# Editing a nanobody against an MbtH family protein

The surface this nanobody covers on a bacterial MbtH family protein combines helices bearing hydrophobic and charged side chains, a strand with exposed backbone, and a loop tryptophan. All structures and outcomes here come from computation, with none measured at the bench.

Target sequence: MTLKGTQYKVVINHEEQYSIIPVDGRITLGWREVGKVGTQADCLKYIEEVWTDMKPSDRDRILLSIRGK

Starting binder: EVQLVESGGGLVQPGGSLRLSCTTSTSLSGILLVGWYRQAPGKQRELVASIFRGGGTKYADSMKGRFTISRDNARNTVFLEMNNLTTEDTAVYYCNALSIPIGGPPKDYWGQGTQVTVSS

Folding the sequences together gives this model.
Amino acid sequence: MTLKGTQYKVVINHEEQYSIIPVDGRITLGWREVGKVGTQADCLKYIEEVWTDMKPSDRDRILLSIRGK
Amino acid sequence: EVQLVESGGGLVQPGGSLRLSCTTSTSLSGILLVGWYRQAPGKQRELVASIFRGGGTKYADSMKGRFTISRDNARNTVFLEMNNLTTEDTAVYYCNALSIPIGGPPKDYWGQGTQVTVSS
Repeated sequence: MTLKGTQYKVVINHEEQYSIIPVDGRITLGWREVGKVGTQADCLKYIEEVWTDMKPSDRDRILLSIRGK
Repeated sequence: EVQLVESGGGLVQPGGSLRLSCTTSTSLSGILLVGWYRQAPGKQRELVASIFRGGGTKYADSMKGRFTISRDNARNTVFLEMNNLTTEDTAVYYCNALSIPIGGPPKDYWGQGTQVTVSS
């Protein structure tokens, strides 16, 4: 099955926060590719899988960094 | 930007039940994780339950078996069903959404909260 749509890639920063950018987008300083490409839904599914596989303590630390605490 | 509106709070007797609703301004399919938190007076905000975009759920140990989180993508709404309530469940309940914007770092958003009061 081939899905049509805007293609994105998954990126990660030094705080282990994940994000997505257009596949041909410029990577901002402090971010790097992880090698996942697909539709927005594909990329979000990938990030969810990474999140659920990490240790709870790592997940909590990353949540706190997003919230600025 | 994601706006969240909680509803369904109120006054209930011990042993009673309530269902909280959190309606999001954007599609739930674009939100990685939605969670219910609560804050009692003088206490820190604590996780109650959360649900991933893919349907996976997590519950705080003290709520296990009494509370159920669920989602309705068609209505952009996440529910928290609360049963067998006690006075220790009295708190403001907040909805939280974790979003991953295109081209920006992850962000989370909070609703204004809905009061739940369990009292005889």

Numbering runs sequentially along each chain, without an antibody scheme. Every edit is to the binder, and each mutant is compared with its parent sequence, the best design so far.

## Glutamine in place of Phe52, serine of Gly54, valine of Leu98, isoleucine of Gly103

Phe52 rests on target Glu48, Trp51 and Thr52, and Leu98 on target Trp51 and Ile66. The Gly54 and Gly103 backbones hydrogen-bond to target Glu48 and Ile20, respectively. What happens when all four change?

The modelled interaction gets far weaker, and no reliable pose emerges. Lost packing or crowding at a former glycine could be responsible.

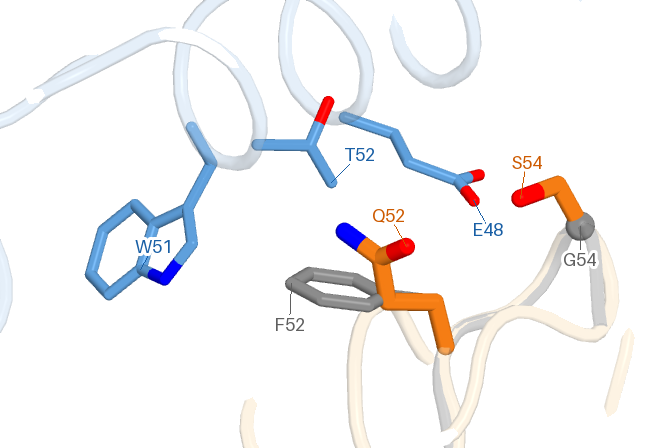
Gln52 and Ser54, overlaid on the parent's pose, near target Glu48, Trp51 and Thr52, with old side chains gray, new ones orange and target residues blue. Dashes in these pictures mark polar contacts in a single prediction; a bond that most other predictions lack is treated as absent in the text.

## Tryptophan in place of Phe52, phenylalanine of Arg53

Beside Phe52 and its patch around target Trp51, Arg53 lies against target Ala41 and Leu44. How does a more aromatic CDR2 fare?

Predicted binding is about the same, so the parent sequence stays. In a shifted pose, Phe53 adds target Lys45, while Trp52 trades target Trp51 and Thr52 for Met54. Gains and losses may cancel.

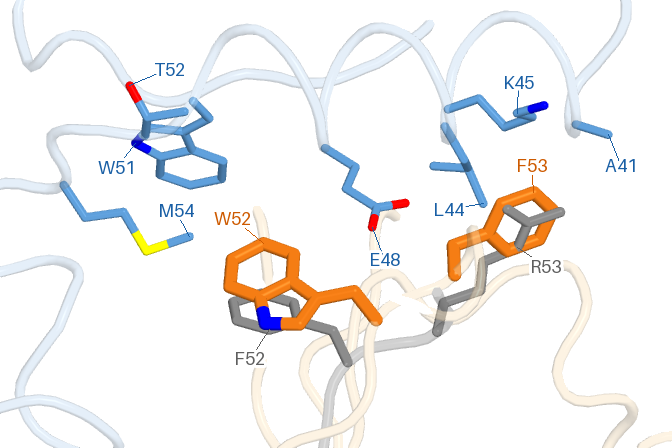
Trp52 and Phe53 with target Ala41, Leu44, Lys45, Glu48 and Met54.

## Lysine in place of Arg53, asparagine of Gly55

Arg53 covers target Ala41 and Leu44, while Gly55 only grazes target Glu48. What comes of edits that preserve the charge?

This mutant is predicted to bind much more weakly. Both new residues merely brush target Glu48, and binder Ile102 leaves target Pro22. Uncovering the hydrophobic patch probably contributes.

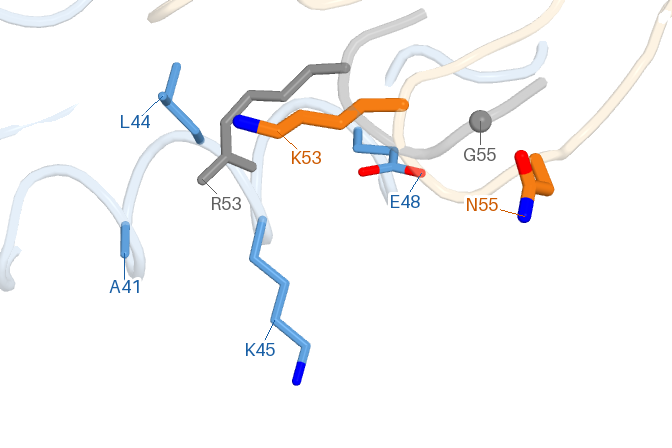
Lys53 and Asn55 with target Ala41, Leu44, Lys45 and Glu48.

## Tryptophan in place of Leu32, leucine of Arg53

Leu32, in CDR1, meets target Ile47 and Glu48, along the helix that binder Arg53 touches at Ala41 and Leu44. What does more hydrophobic surface do here?

The calculation disfavors it. Trp32 packs broadly and hydrogen-bonds to the target's Leu44 backbone, but the pose moves, Leu53 finds no lasting partner, and Gly54 loses its bond to target Glu48. The large ring may displace its neighbors.

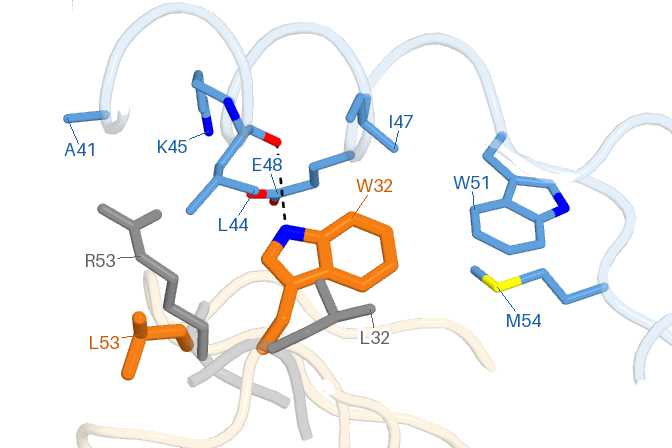
Trp32 and Leu53 with target Leu44, Ile47, Glu48, Trp51 and Met54.

## Tyrosine in place of Leu98, threonine of Pro106

Both CDR3 residues touch target Ile66, with Leu98 also on target Trp51 and Pro106 on target Gln17. How do hydroxyl-bearing replacements compare?

They are predicted to bind far worse, with no dependable placement. Tyrosine may be too bulky, or the loop may need proline's rigidity.

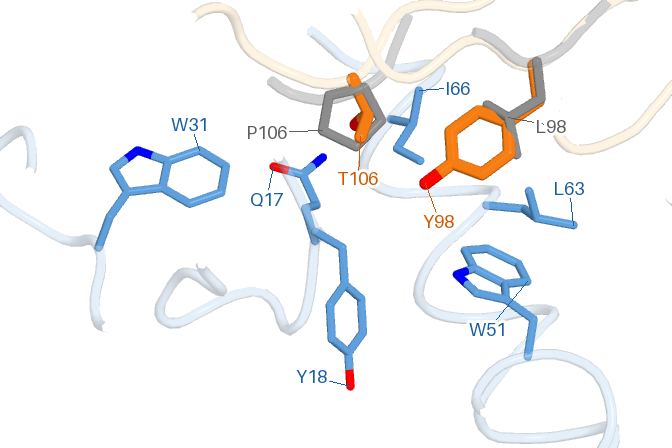
Tyr98 and Thr106 with target Gln17, Trp51 and Ile66.

## Lysine in place of Gly54, leucine of Pro106

Gly54 bonds through its backbone to target Glu48, and Pro106 sits on target Gln17 and Ile66. What follows from a positive charge near that glutamate and a different hydrophobe in CDR3?

The modelled interaction weakens greatly. The pose is too uncertain to reveal a cause, though losing proline is again a suspect.

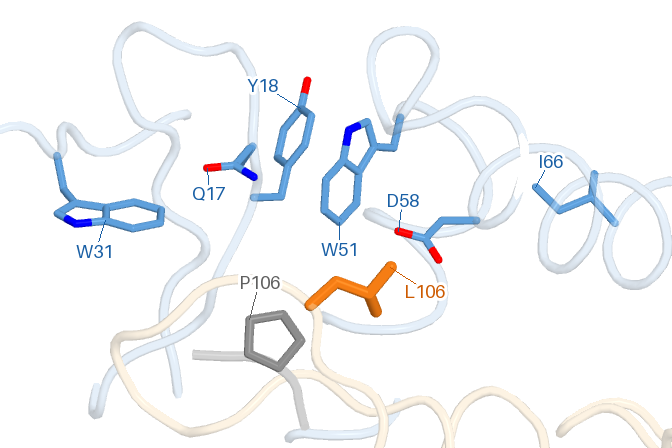
Leu106 with target Gln17, Tyr18, Trp31 and Ile66.

## Asparagine in place of Leu32, threonine of Pro101

Leu32 leans on target Ile47 and Glu48, and the Pro101 backbone bonds to target Ser19. Do polar side chains help or hurt?

The mutant is predicted to bind more weakly. Thr101 keeps the bond, but Asn32 only skims target Leu44, and binder Arg53 loses its packing as the pose shifts. Position 32 seems to need a hydrophobic side chain.

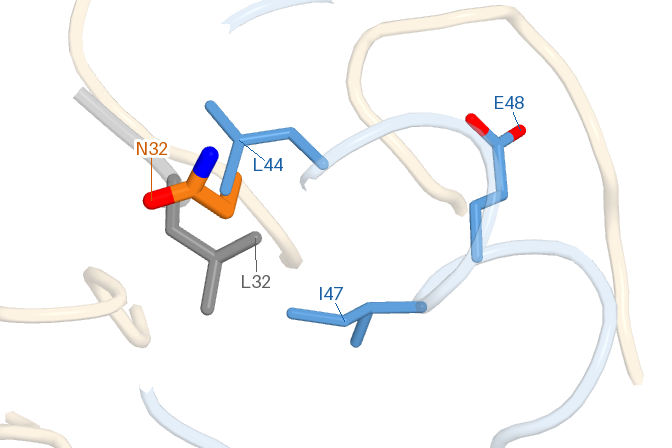
Asn32 with target Leu44, Ile47 and Glu48.

## Arginine in place of Phe52, aspartate of Gly54, glutamate of Gly103, leucine of Pro105

Phe52 covers the area around target Trp51, the glycines bond to target Glu48 and Ile20, and Pro105 lies on target Trp31. How does this surface receive new charges?

The calculation strongly disfavors the mutant and cannot settle on a pose. Asp54 might repel target Glu48, and burying charge is generally costly, but no edit is isolated.

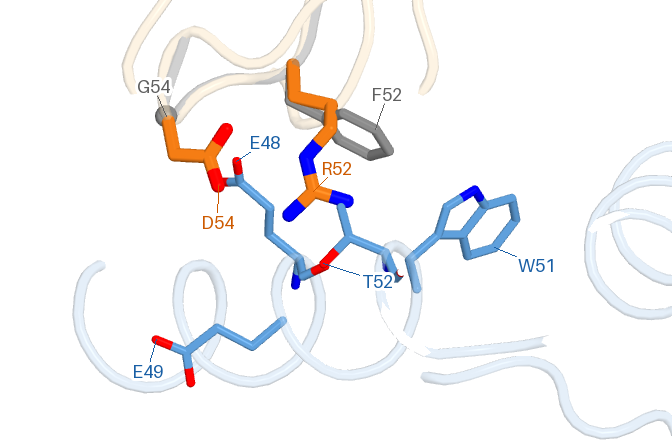
Arg52 and Asp54, overlaid on the parent's pose, near target Glu48, Glu49, Trp51 and Thr52.

## Tryptophan in place of Phe52, phenylalanine of Arg53, serine of Gly54, methionine of Pro101

The three CDR2 residues line the target helix from Ala41 to Thr52, while Pro101 bonds to target Ser19. What does the aromatic pair do in this company?

This mutant is predicted to bind more tightly and becomes the parent sequence. Trp52 rests on target Glu48 and Trp51, and Phe53 on target Ala41, Leu44 and Lys45. Target Glu48 accepts hydrogen bonds from the binder's Ser54 hydroxyl and the backbone at 53 and 54. Met101 keeps the bond to target Ser19 and adds one to the target's Ile20 backbone, plausibly through the amide hydrogen that proline lacks.

Since the aromatic pair alone changes little, Ser54, Met101 or both likely make the difference.

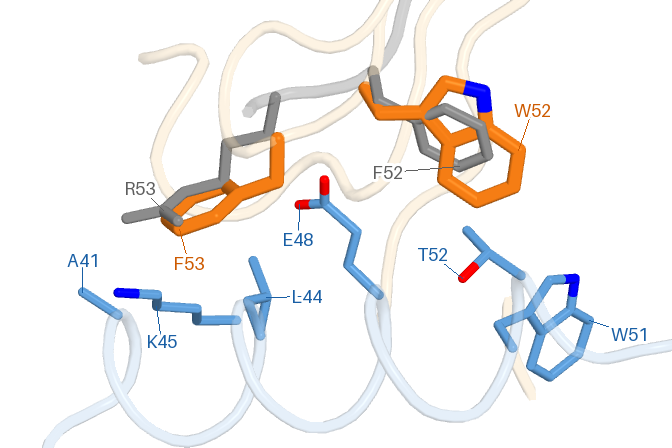
Trp52 and Phe53 with target Ala41, Leu44, Lys45, Glu48 and Trp51.

## Aspartate in place of Gly30, phenylalanine of Ile31, arginine of Leu32, tyrosine of Phe53

Gly30 and Ile31 hardly reach target Leu44, whereas Leu32 and Phe53 press on the target helix between Ala41 and Glu48. Where does remodelling this edge lead?

Predicted binding is far weaker. Arg32 forms a salt bridge with target Glu48, but Asp30 and Phe31 hold nothing, Tyr53 loses its packing, and the shifted binder gives up Met101's bond to target Ile20. The new charge pairing apparently cannot repay those losses.

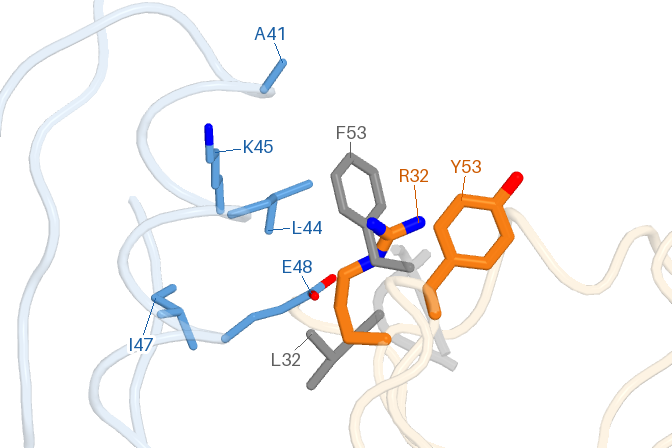
Arg32 and Tyr53 with target Ala41, Leu44, Ile47 and Glu48.

## Methionine in place of Phe53, leucine of Gly104

Phe53 covers target Ala41, Leu44 and Lys45, and the Gly104 backbone bonds to target Ser19. How do flexible hydrophobic side chains perform?

The mutant is predicted to bind much worse and has no trustworthy pose. Perhaps leucine cannot fit beside the strand, although losing the ring may also matter.

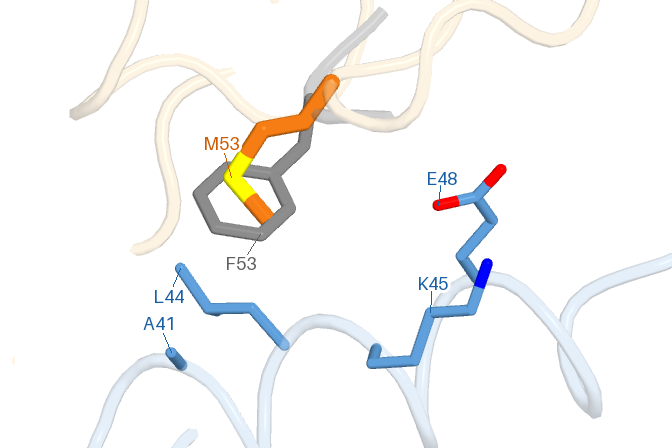
Met53 with target Ala41, Leu44, Lys45 and Glu48.

## Phenylalanine in place of Leu33, arginine of Gly56

Neither Leu33 in CDR1 nor Gly56 in CDR2 touches the target consistently. Does enlarging them matter?

The modelled interaction gets stronger, and both edits join the parent sequence. Phe33 reaches target Trp51 and Leu63, while Arg56 lies against target Thr52 and hydrogen-bonds to it. Binder Tyr37 and Asn96 also pick up bonds to target Arg67. Both new side chains plausibly fill unused space, though their shares cannot be separated.

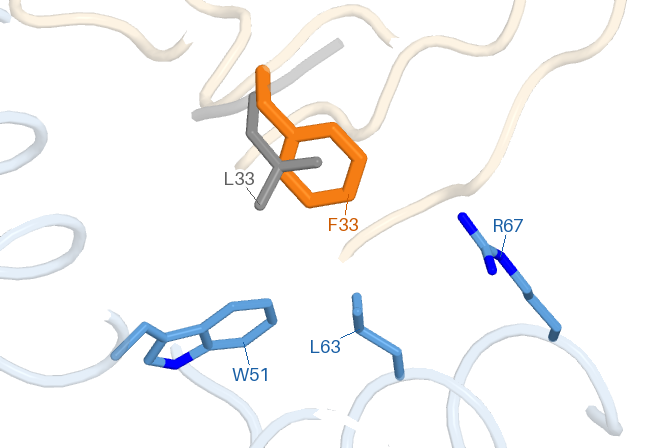
Phe33 with target Trp51, Leu63 and Arg67.

## Aspartate in place of Lys58, valine of Ile102

Lys58 now has no stable partner, and Ile102 nestles against target Tyr8 and Ile20. What results from reversing one's charge and trimming the other?

The calculation disfavors the pair. Val102 keeps the same partners and Asp58 has none, so local contacts offer no explanation. Elsewhere, binder Tyr37 and Arg56 lose hydrogen bonds, and Trp52 leaves target Trp51.

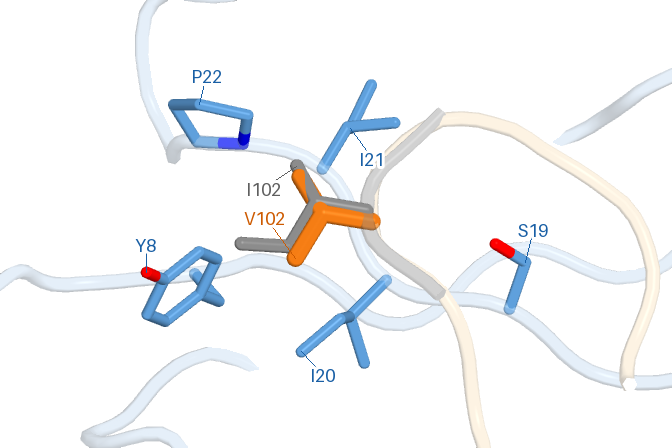
Val102 with target Tyr8, Ile20 and Pro22.

## Valine in place of Ile102, glutamate of Asp108

Ile102 touches target Tyr8 and Ile20, and Asp108 forms a salt bridge with target Arg67. What if the same trim accompanies a longer acid?

Predicted binding is essentially unchanged, and the parent sequence stands. Both residues keep their partners. Valine thus looks tolerable, which points tentatively to Asp58 in the previous mutant.

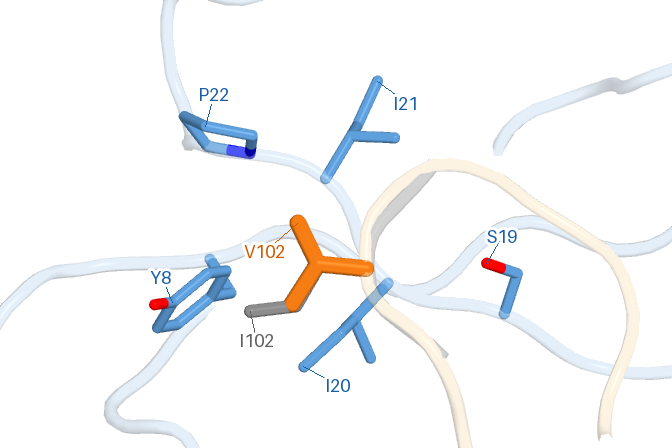
Val102 with target Tyr8 and the strand from Ser19 to Pro22.

## Valine in place of Phe33, phenylalanine of Arg56, arginine of Ile100, threonine of Gly104

Phe33 contacts target Trp51 and Leu63, Arg56 holds target Thr52, and Gly104 bonds to target Ser19. Ile100 sits among target Ser19, Ile20, Leu44 and Ile47. How does the interface respond?

The modelled interaction becomes far weaker, leaving no credible pose. Arginine in isoleucine's largely hydrophobic niche is one likely cause among several.

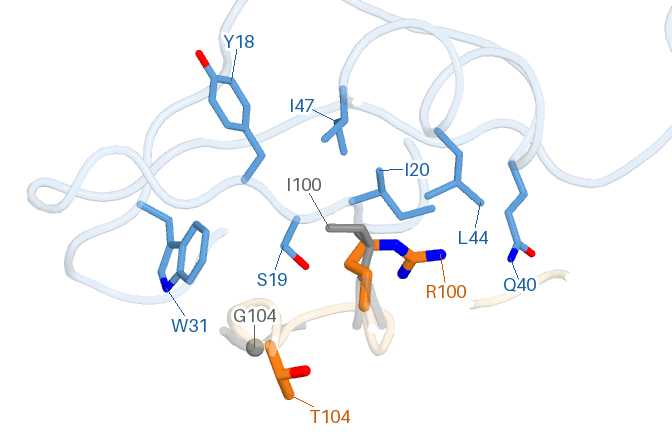
Arg100 and Thr104 with target Ser19, Ile20, Leu44 and Ile47.

## Phenylalanine in place of Leu32, glutamate of Asp108

Leu32 fits against target Ile47, Glu48 and Trp51, while Asp108 pairs with target Arg67. What does a ring bring alongside the longer acid?

This mutant is predicted to bind worse. Phe32 adds target Leu44, but Phe33 leaves target Leu63, and Glu108 makes no salt bridge. Because glutamate is tolerated alongside Val102, bulk at 32 is the likelier cause, echoing Trp32.

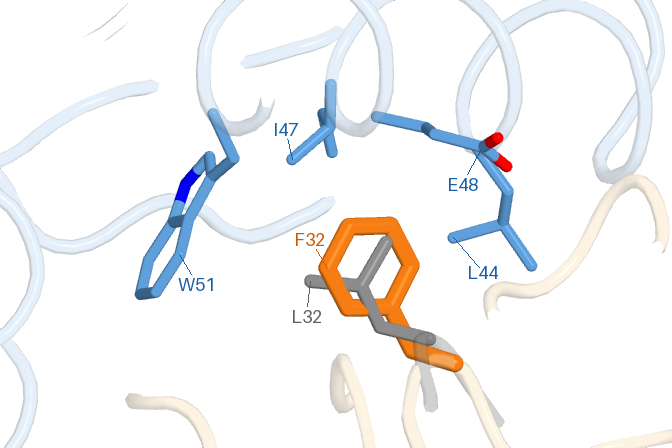
Phe32 with target Leu44, Ile47, Glu48 and Trp51.

## What this target wants from a binder

The best design carries Phe33, Trp52, Phe53, Ser54, Arg56 and Met101, and is predicted to bind far more tightly than the start.

Final binder: EVQLVESGGGLVQPGGSLRLSCTTSTSLSGILFVGWYRQAPGKQRELVASIWFSGRTKYADSMKGRFTISRDNARNTVFLEMNNLTTEDTAVYYCNALSIMIGGPPKDYWGQGTQVTVSS

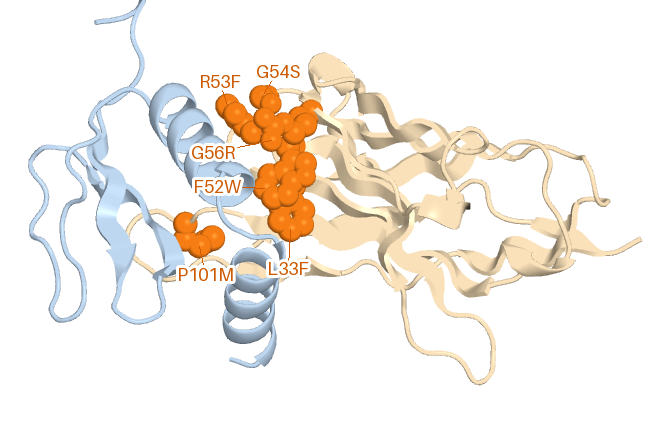
The final complex, with the target pale blue, the binder pale orange and side chains that differ from the start as orange spheres.

Along the target's helices, the predictions favor aromatics at binder positions 33, 52 and 53, covering target Leu44, Trp51 and Leu63, with medium-sized hydrophobes at 32, 98 and 100. Polar partners complete this face: Ser54 for target Glu48, Arg56 for target Thr52, and an acid at 108 for target Arg67.

Along the strand, they favor backbone hydrogen bonds from binder Met101, Gly103 and Gly104 to target Ser19 and Ile20, flanked by a branched hydrophobe at 102 and prolines at 105 and 106.

Because the edits come in groups, individual blame remains an inference. Still, the predictions favor avoiding polar or aromatic replacements for binder Leu32, charge at 54 or 100, side chains at 103 or 104, and the loss of Pro106.